The target is a STAS/SEC14 domain-containing protein from a Rhodospirillaceae bacterium.

Target sequence: MATTSFQIRIDLEVNCAFIRHIGQIGLAEVPESFDKILAHPKFRKGINILRDASEAVQPENYGYKFFQKDSPQRLAKYEQPFGNCKLAWVISNPREFAMVHQFTLARRLSEDTIERQPFKTIEAAKEWLNIPEDYEISYSE

Starting minibinder: SLYEWFKENYSPEIVEEFEESAERFIEEEEEEYEEEGEGEFTEEEREEILDEMVFIFIIFFLN

Co-folded model of the target and the binder:
């Protein structure tokens, strides 16, 4: 049985907030992780974001009871607080990556200040975010 | 379904962009699915794919 959780780390040396999703990823965990980043003492507007979903799993159910509890409008509120930044998603599951890739090929939905891009590996995401190859991401704090 | 709920709760522009991308994904998957001439996804299979894709779309692109 998969459990849901996430860990965060902010490192201003590389101007990045790191989020690692563990277990089942749901609609609630994404905004909760952003809320924690925004409340974090090291948060600064314009910080980049690396979301590591490589070990996360999809929910087993997609029925509207899964979504009835969470309002879709809550998910759109983060653009202004974060400002202009890059958000890398690390998605190792080939099926999920293929779905995300199709959305990336479409025209962008808005003039969003957050530039979102998926990657298959942490290394590719780090390169895109200008994080040194030898930088080790740690969630021990 | 999650897809029907999505259509009722999001703007036509967002839904249209989702649908264009989802149809492209389905077409490409059906080509692979037909390696032995299996044919198109059933309506039930399409509904499951659309529900999964709505979840992915909301999580990665509308958040």
């Amino acid at each position: 049985m998969a459990t849901t959780s996430f860990q965060i780390r902010i490192d201003l040396e590389v101007n990045c907030a790191f989020i690692r999703h563990i277990g089942q990823i749901g609609l609630a965990e994404v905004p909760e992780s952003f809320d924690k980043i925004l409340a974090h003492p090291k948060f600064r507007k314009g910080i980049n974001i690396l979301r590591d979903a490589s070990e996360a799993v999809q929910p087993e159910n997609y029925g509207y009871k899964f979504f009835q509890k969470d309002s879709p409008q809550r998910l759109a509120k983060y653009e202004q607080p974060f400002g202009n930044c890059k958000l890398a998603w690390v998605i190792s599951n080939p099926r999920e990556f293929a779905m995300v890739h199709q959305f990336t090929l479409a025209r962008r939905l808005s003039e969003d200040t957050i530039e979102r891009q998926p990657f298959k590996t942490i290394e590719a995401a780090k390169e895109w975010l200008n994080i040194p190859e030898d930088y080790e991401i740690s969630y021990s704090e | 379904s999650l897809y029907e709920w999505f259509k009722e709760n999001y703007s036509p522009e967002i839904v249209e962009e989702f649908e264009e991308s989802a149809e492209r994904f389905i077409e490409e998957e059906e080509e692979e699915y037909e390696e032995e001439g299996e044919g198109e996804f059933t309506e039930e299979e399409r509904e499951e794919i659309l529900d999964e894709m709505v979840f992915i779309f909301i999580i990665f692109f509308l958040n």

Every structure and binding outcome here is a computed prediction, and none has been measured.

Q: What does N9→E do in the binder's first helix?

A: Predicted binding is about the same. N9 has no steady contact, and the glutamate only grazes the target's P72 and Q73, probably too lightly to matter. The starting design remains the incumbent, the best so far.

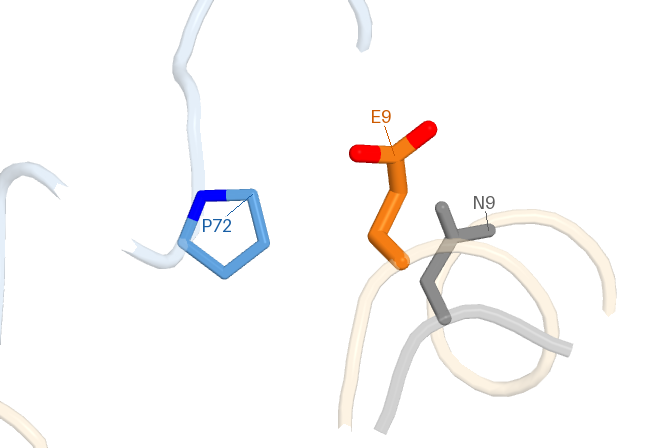
N9→E beside the target's P72, with the old side chain in gray, the new one in orange and the target in blue. The close-ups each come from a single predicted structure, whose polar contacts are dashed; the discussion ignores those that don't recur across predictions.

Q: How does S21→N fare in the second helix?

A: It leaves predicted binding essentially unchanged. Like serine, asparagine rests against the target's F103. It adds a hydrogen bond to the target's Q102 without evident benefit, and the swap is dropped.

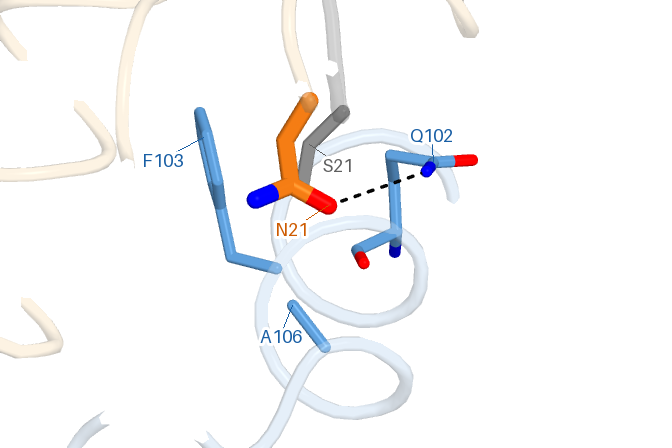
S21→N with the target's Q102, F103 and A106.

Q: What about S21→Y?

A: Predicted binding is weaker. Tyrosine keeps the contact with the target's F103, reaches A106 and hydrogen bonds to its backbone. But the binder's I56 loses the target's F103, and its F61 loses V100, suggesting that the large ring disturbs neighboring packing. Serine stays.

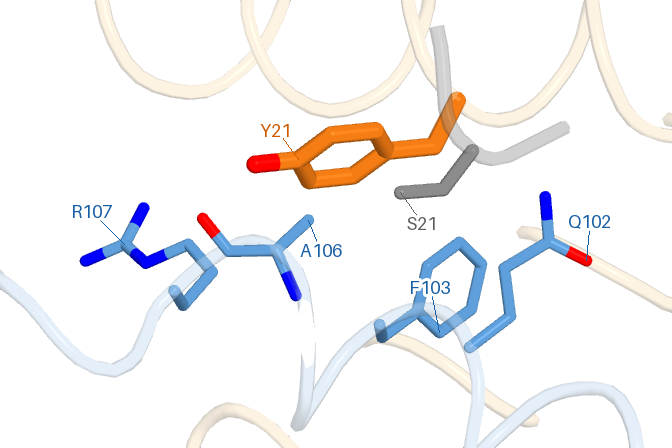
S21→Y with the target's Q102, F103, A106 and R107.

Q: What comes of combining Y10→L, in the loop after the first helix, with R24→L and F25→T in the second?

A: The trio weakens predicted binding and is discarded. Position 10 lets go of the target's P72, and position 24 loses its hydrogen bond to Q102. Threonine at 25 touches Q102, whereas phenylalanine covered the target's nonpolar A98 and M99. This round cannot separate the three effects.

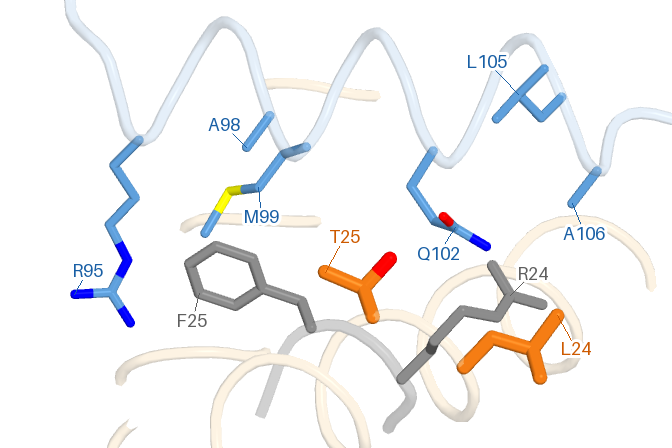
F25→T and R24→L near the target's A98, M99 and Q102.

Q: How does N63→S play out at the binder's C-terminus?

A: Predicted binding holds level, so N63 stays. Serine loses the target's L75 but keeps V30 and the hydrogen bond to R116. That bond uses the binder's backbone, which may explain the tolerance.

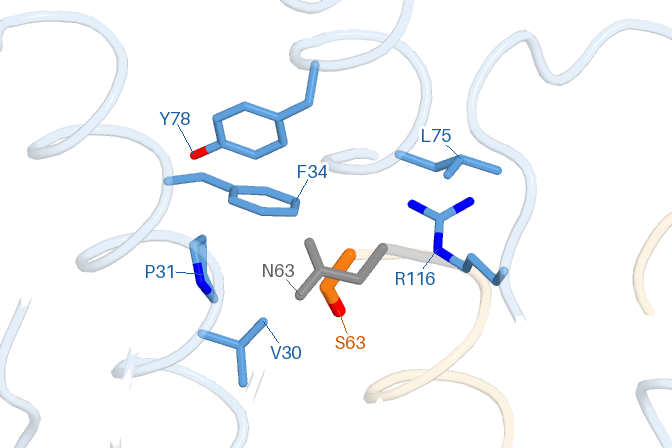
N63→S with the target's V30, L75 and R116.

Q: What does F25→N do by itself?

A: Predicted binding weakens, and the incumbent stands. Like threonine earlier, asparagine touches the target's Q102 and leaves A98 and M99. A small polar side chain seems a poor substitute for a ring on this hydrophobic patch.

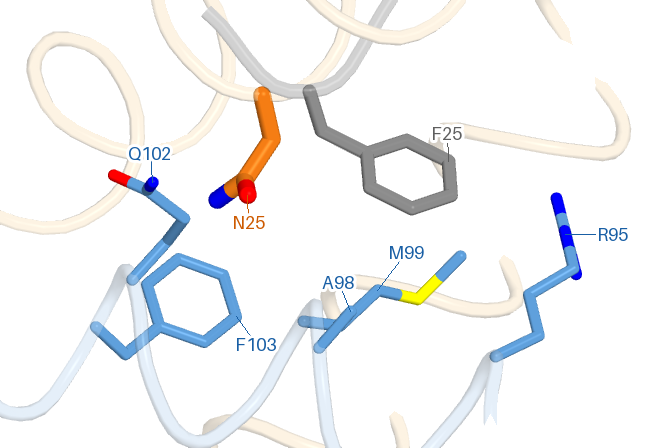
F25→N with the target's A98, M99 and Q102.

Q: And F61→Y, in the third helix?

A: Predicted binding is stronger, making this the new incumbent. Phenylalanine lay against the target's V100 and F103, while tyrosine meets F103, T104 and R107. The binder's E20 also gains a salt bridge to the target's R108. The shift toward this more polar edge may help, though the new hydroxyl shows no hydrogen bond.

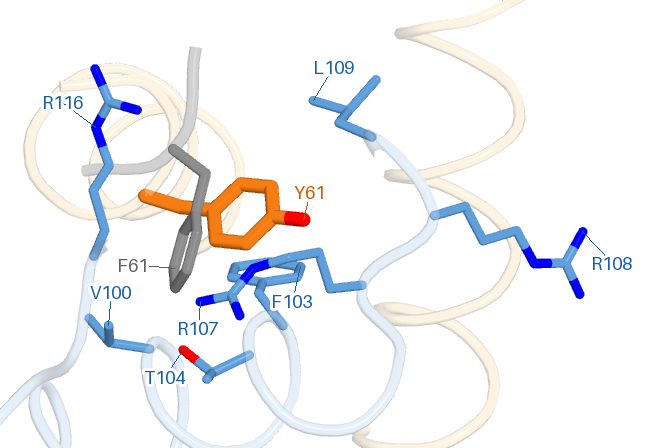
F61→Y with the target's V100, F103, T104 and R107.

Q: How do N9→T, S11→A in the nearby loop and E52→D in the third helix fare together?

A: Predicted binding comes out weaker, and none is kept. Positions 9 and 11 have only faint contacts to lose, with the target's Q73. The shorter acid at 52 keeps the target's M99 and hydrogen bonds to Q58, but gives up the salt bridge to R95. That loss is a plausible cause, though untested alone.

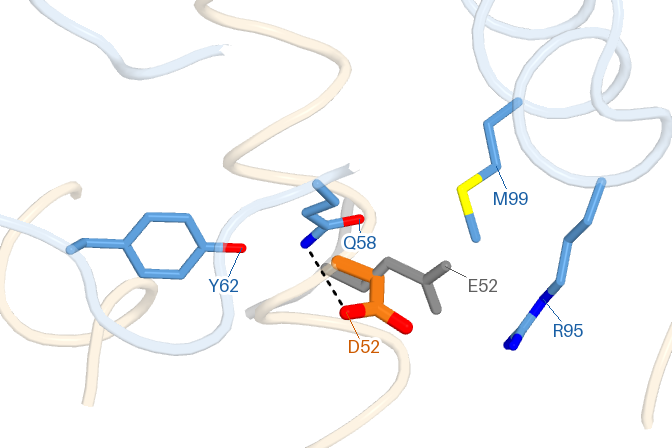
E52→D with the target's Q58, R95 and M99.

Q: What happens with E17→D in the second helix?

A: The swap gives weaker predicted binding. Glutamate lies along the target's R108 and L109 and hydrogen bonds to the R108 backbone. Aspartate has the same charge but makes no steady contact, apparently falling short by one carbon. The binder's E20 loses its salt bridge too. E17 stays.

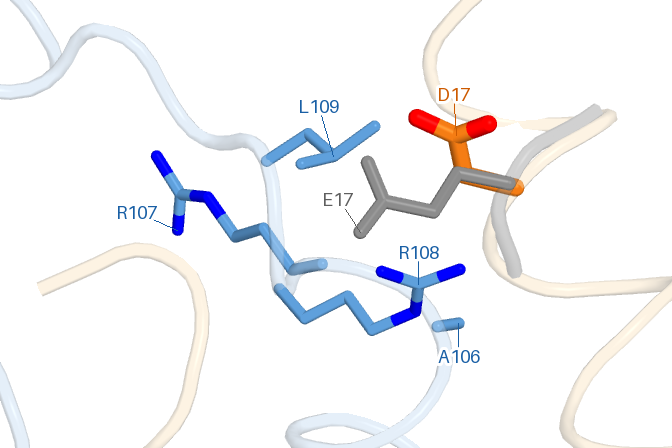
E17→D with the target's R107, R108 and L109.

Q: What is the effect of I56→Y, in the middle of the third helix?

A: Binding is predicted to be weaker, so isoleucine remains. It sits against the target's E96, M99 and V100. Tyrosine hydrogen bonds to E96 but loses M99, and the binder's E52 ends up near the like-charged E96. The ring may be too bulky to fit without shifting its neighbors.

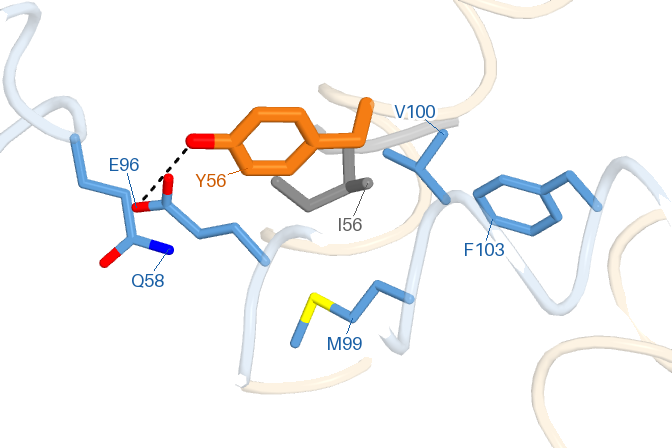
I56→Y with the target's E96, M99 and V100.

Q: And I56→P?

A: Predicted binding hardly moves. Proline only brushes the target's Q58, M99, V100 and F103, and it often disrupts helices, so the contacts do not explain the tolerance. The incumbent is unchanged.

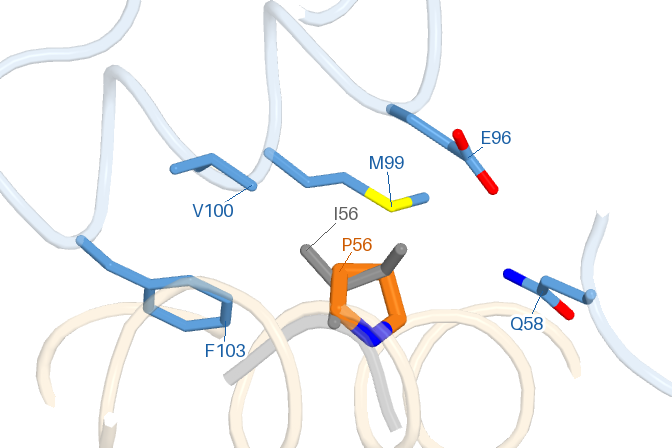
I56→P with the target's Q58, M99, V100 and F103.

Q: Back at position 61, what does Y61→I do?

A: It makes predicted binding stronger and is carried forward. Isoleucine gives up the target's T104 but holds F103 and R107. Meanwhile the binder's E17 forms a salt bridge with R107, and its I56 regains F103. A smaller, nonaromatic side chain may let these neighbors settle better.

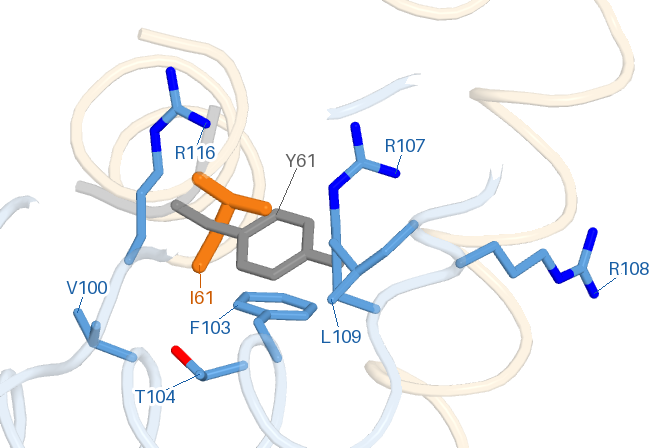
Y61→I with the target's F103, T104 and R107.

Q: How does I61→M compare?

A: The two are about even in predicted binding, and isoleucine stays. Methionine meets the same target residues, F103 and R107, and adds a hydrogen bond from its backbone to R107. The binder's E17 and E20 lose their links to the target's R108, perhaps offsetting that.

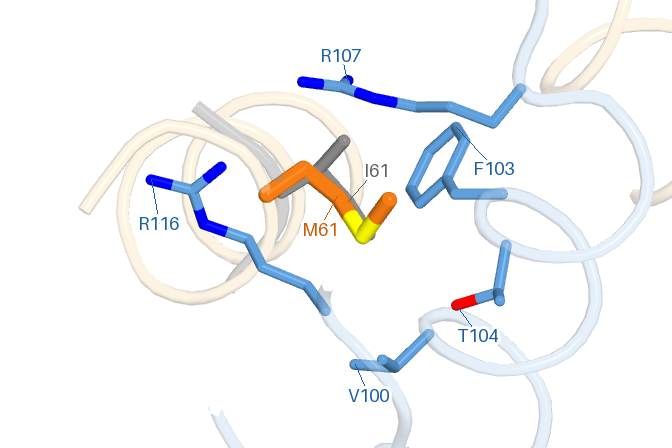
I61→M with the target's F103 and R107.

Q: What does Y10→L do alone?

A: There is no real change in predicted binding. Leucine leaves the target's P72 and just skims L75, so the tyrosine's contact appears dispensable in this design. The swap is not adopted.

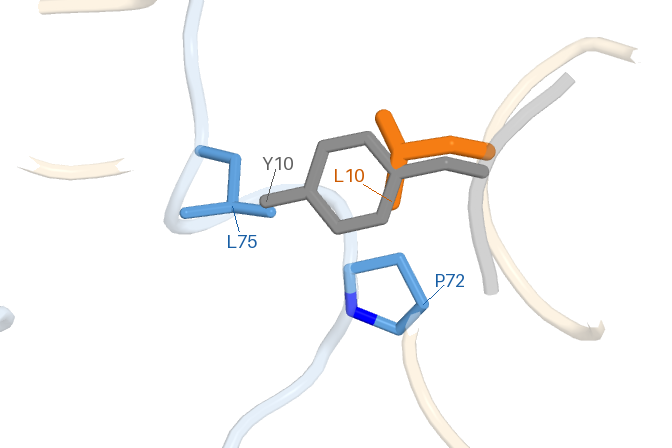
Y10→L with the target's P72 and L75.

Q: What follows from W5→A in the first helix, together with Y10→M and S21→M?

A: Predicted binding is far weaker, and all three are dropped. Alanine at 5 keeps the target's F67 but loses D70. Methionine at 10 adds F67 to P72, and methionine at 21 contacts F103 and A106 while losing serine's backbone hydrogen bond to Q102. Removing the large tryptophan or crowding position 21 could be costly, but neither is isolated here.

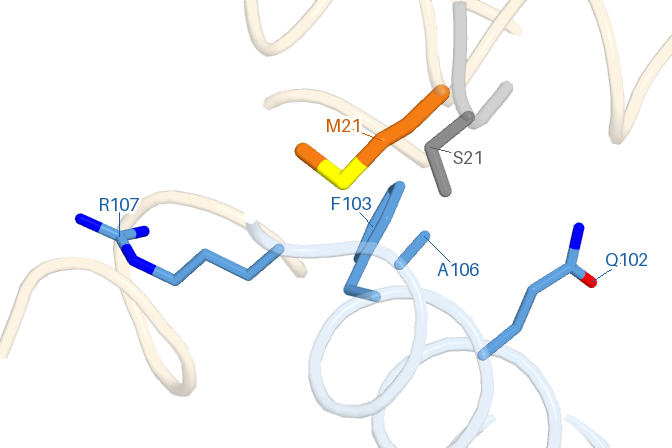
S21→M with the target's Q102, F103 and A106.

Q: What about S21→G with F55→P and F57→Y, the last two in the third helix?

A: Together they give stronger predicted binding and become the incumbent. Glycine makes only glancing contact with the target's Q102, F103 and A106, while the binder's R24 gains a hydrogen bond to Q102. Proline trades phenylalanine's broad contact with the target's I25, G26, Q58, P59, Y62 and F66 for just Y62 and F67. Position 57 stays on F103. Less bulk may allow a better fit, but no single swap can be credited.

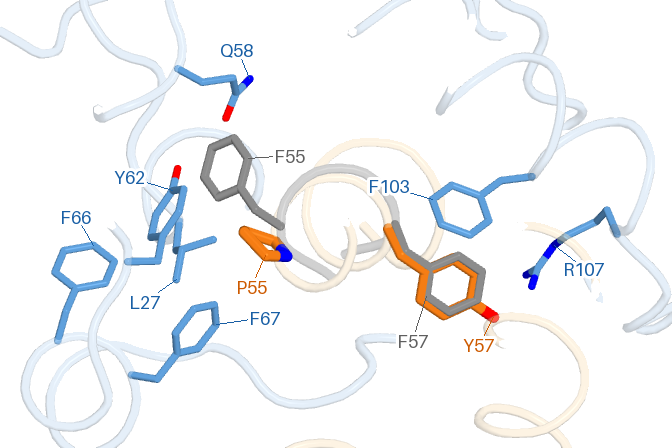
F55→P and F57→Y with the target's Y62, F66, F67 and F103.

Q: How does F60→W fare in the third helix?

A: Predicted binding is weaker, so F60 stays. Phenylalanine nestles among the target's W89, I91 and V100, with a backbone hydrogen bond to W89. Tryptophan reaches I25, R51 and A53 and hydrogen bonds to E96, but loses I91 and the backbone bond. The larger ring probably cannot sit the same way in this pocket.

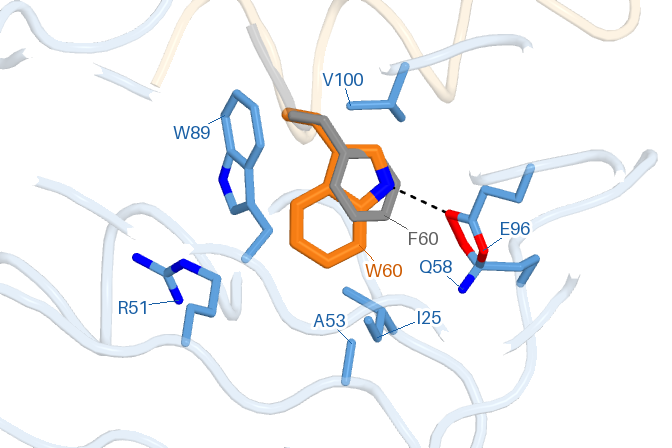
F60→W with the target's I25, R51, A53, W89, E96 and V100.

Q: What does E17→Q do?

A: Predicted binding stays much the same, and glutamate is retained. Glutamine loses the salt bridge to the target's R107, yet keeps the hydrogen bond to the R108 backbone and lies against R108 and L109. Set beside the aspartate round, this suggests that reach matters more than charge here.

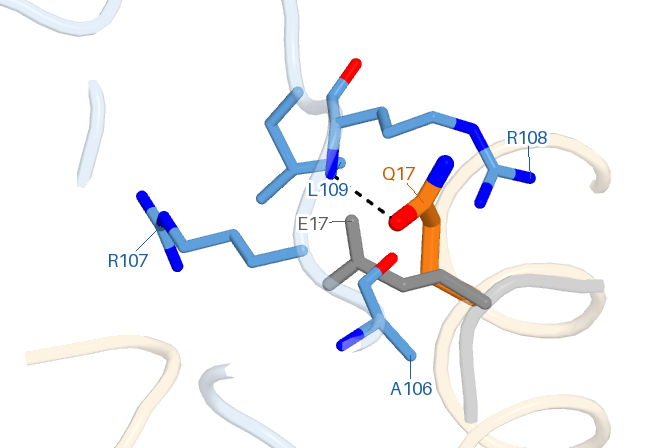
E17→Q with the target's R107, R108 and L109.

The best design overall carries S21→G, F55→P, F57→Y and F61→I, the last by way of tyrosine. Its predicted binding is far stronger than the starting design's, and its interface is modelled with confidence.

Final sequence: SLYEWFKENYSPEIVEEFEEGAERFIEEEEEEYEEEGEGEFTEEEREEILDEMVPIYIIFILN

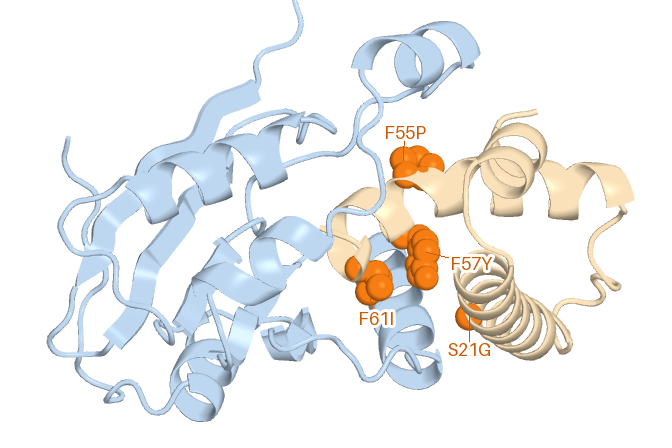
The final complex, with the target in pale blue, the binder in pale orange and the side chains that differ from the start as orange spheres.

For this target, the predictions favor a well-fitted hydrophobic face against the helix bearing M99, V100 and F103. The binder's F18, M53, I56, Y57 and I61 gather around the target's F103. Position 61 does best with an aliphatic side chain, isoleucine or methionine. Phenylalanine suits position 25, over the target's A98 and M99, and position 60, in the pocket of W89, I91 and V100.

Around that face, the models favor long polar side chains: glutamate or glutamine at 17 to reach the target's R108 backbone, and probably E52 to pair with R95 and R24 to bond with Q102. Position 21 seems best kept small, and the combination of G21, P55 and Y57 is favored as a set.

The predictions argue against shortening position 17, putting a small polar residue at 25, and adding bulk at 21, 56 or 60. Tyrosine at 21 or 56 and tryptophan at 60 each gain a hydrogen bond yet weaken predicted binding, so fit appears to count for more than an extra bond.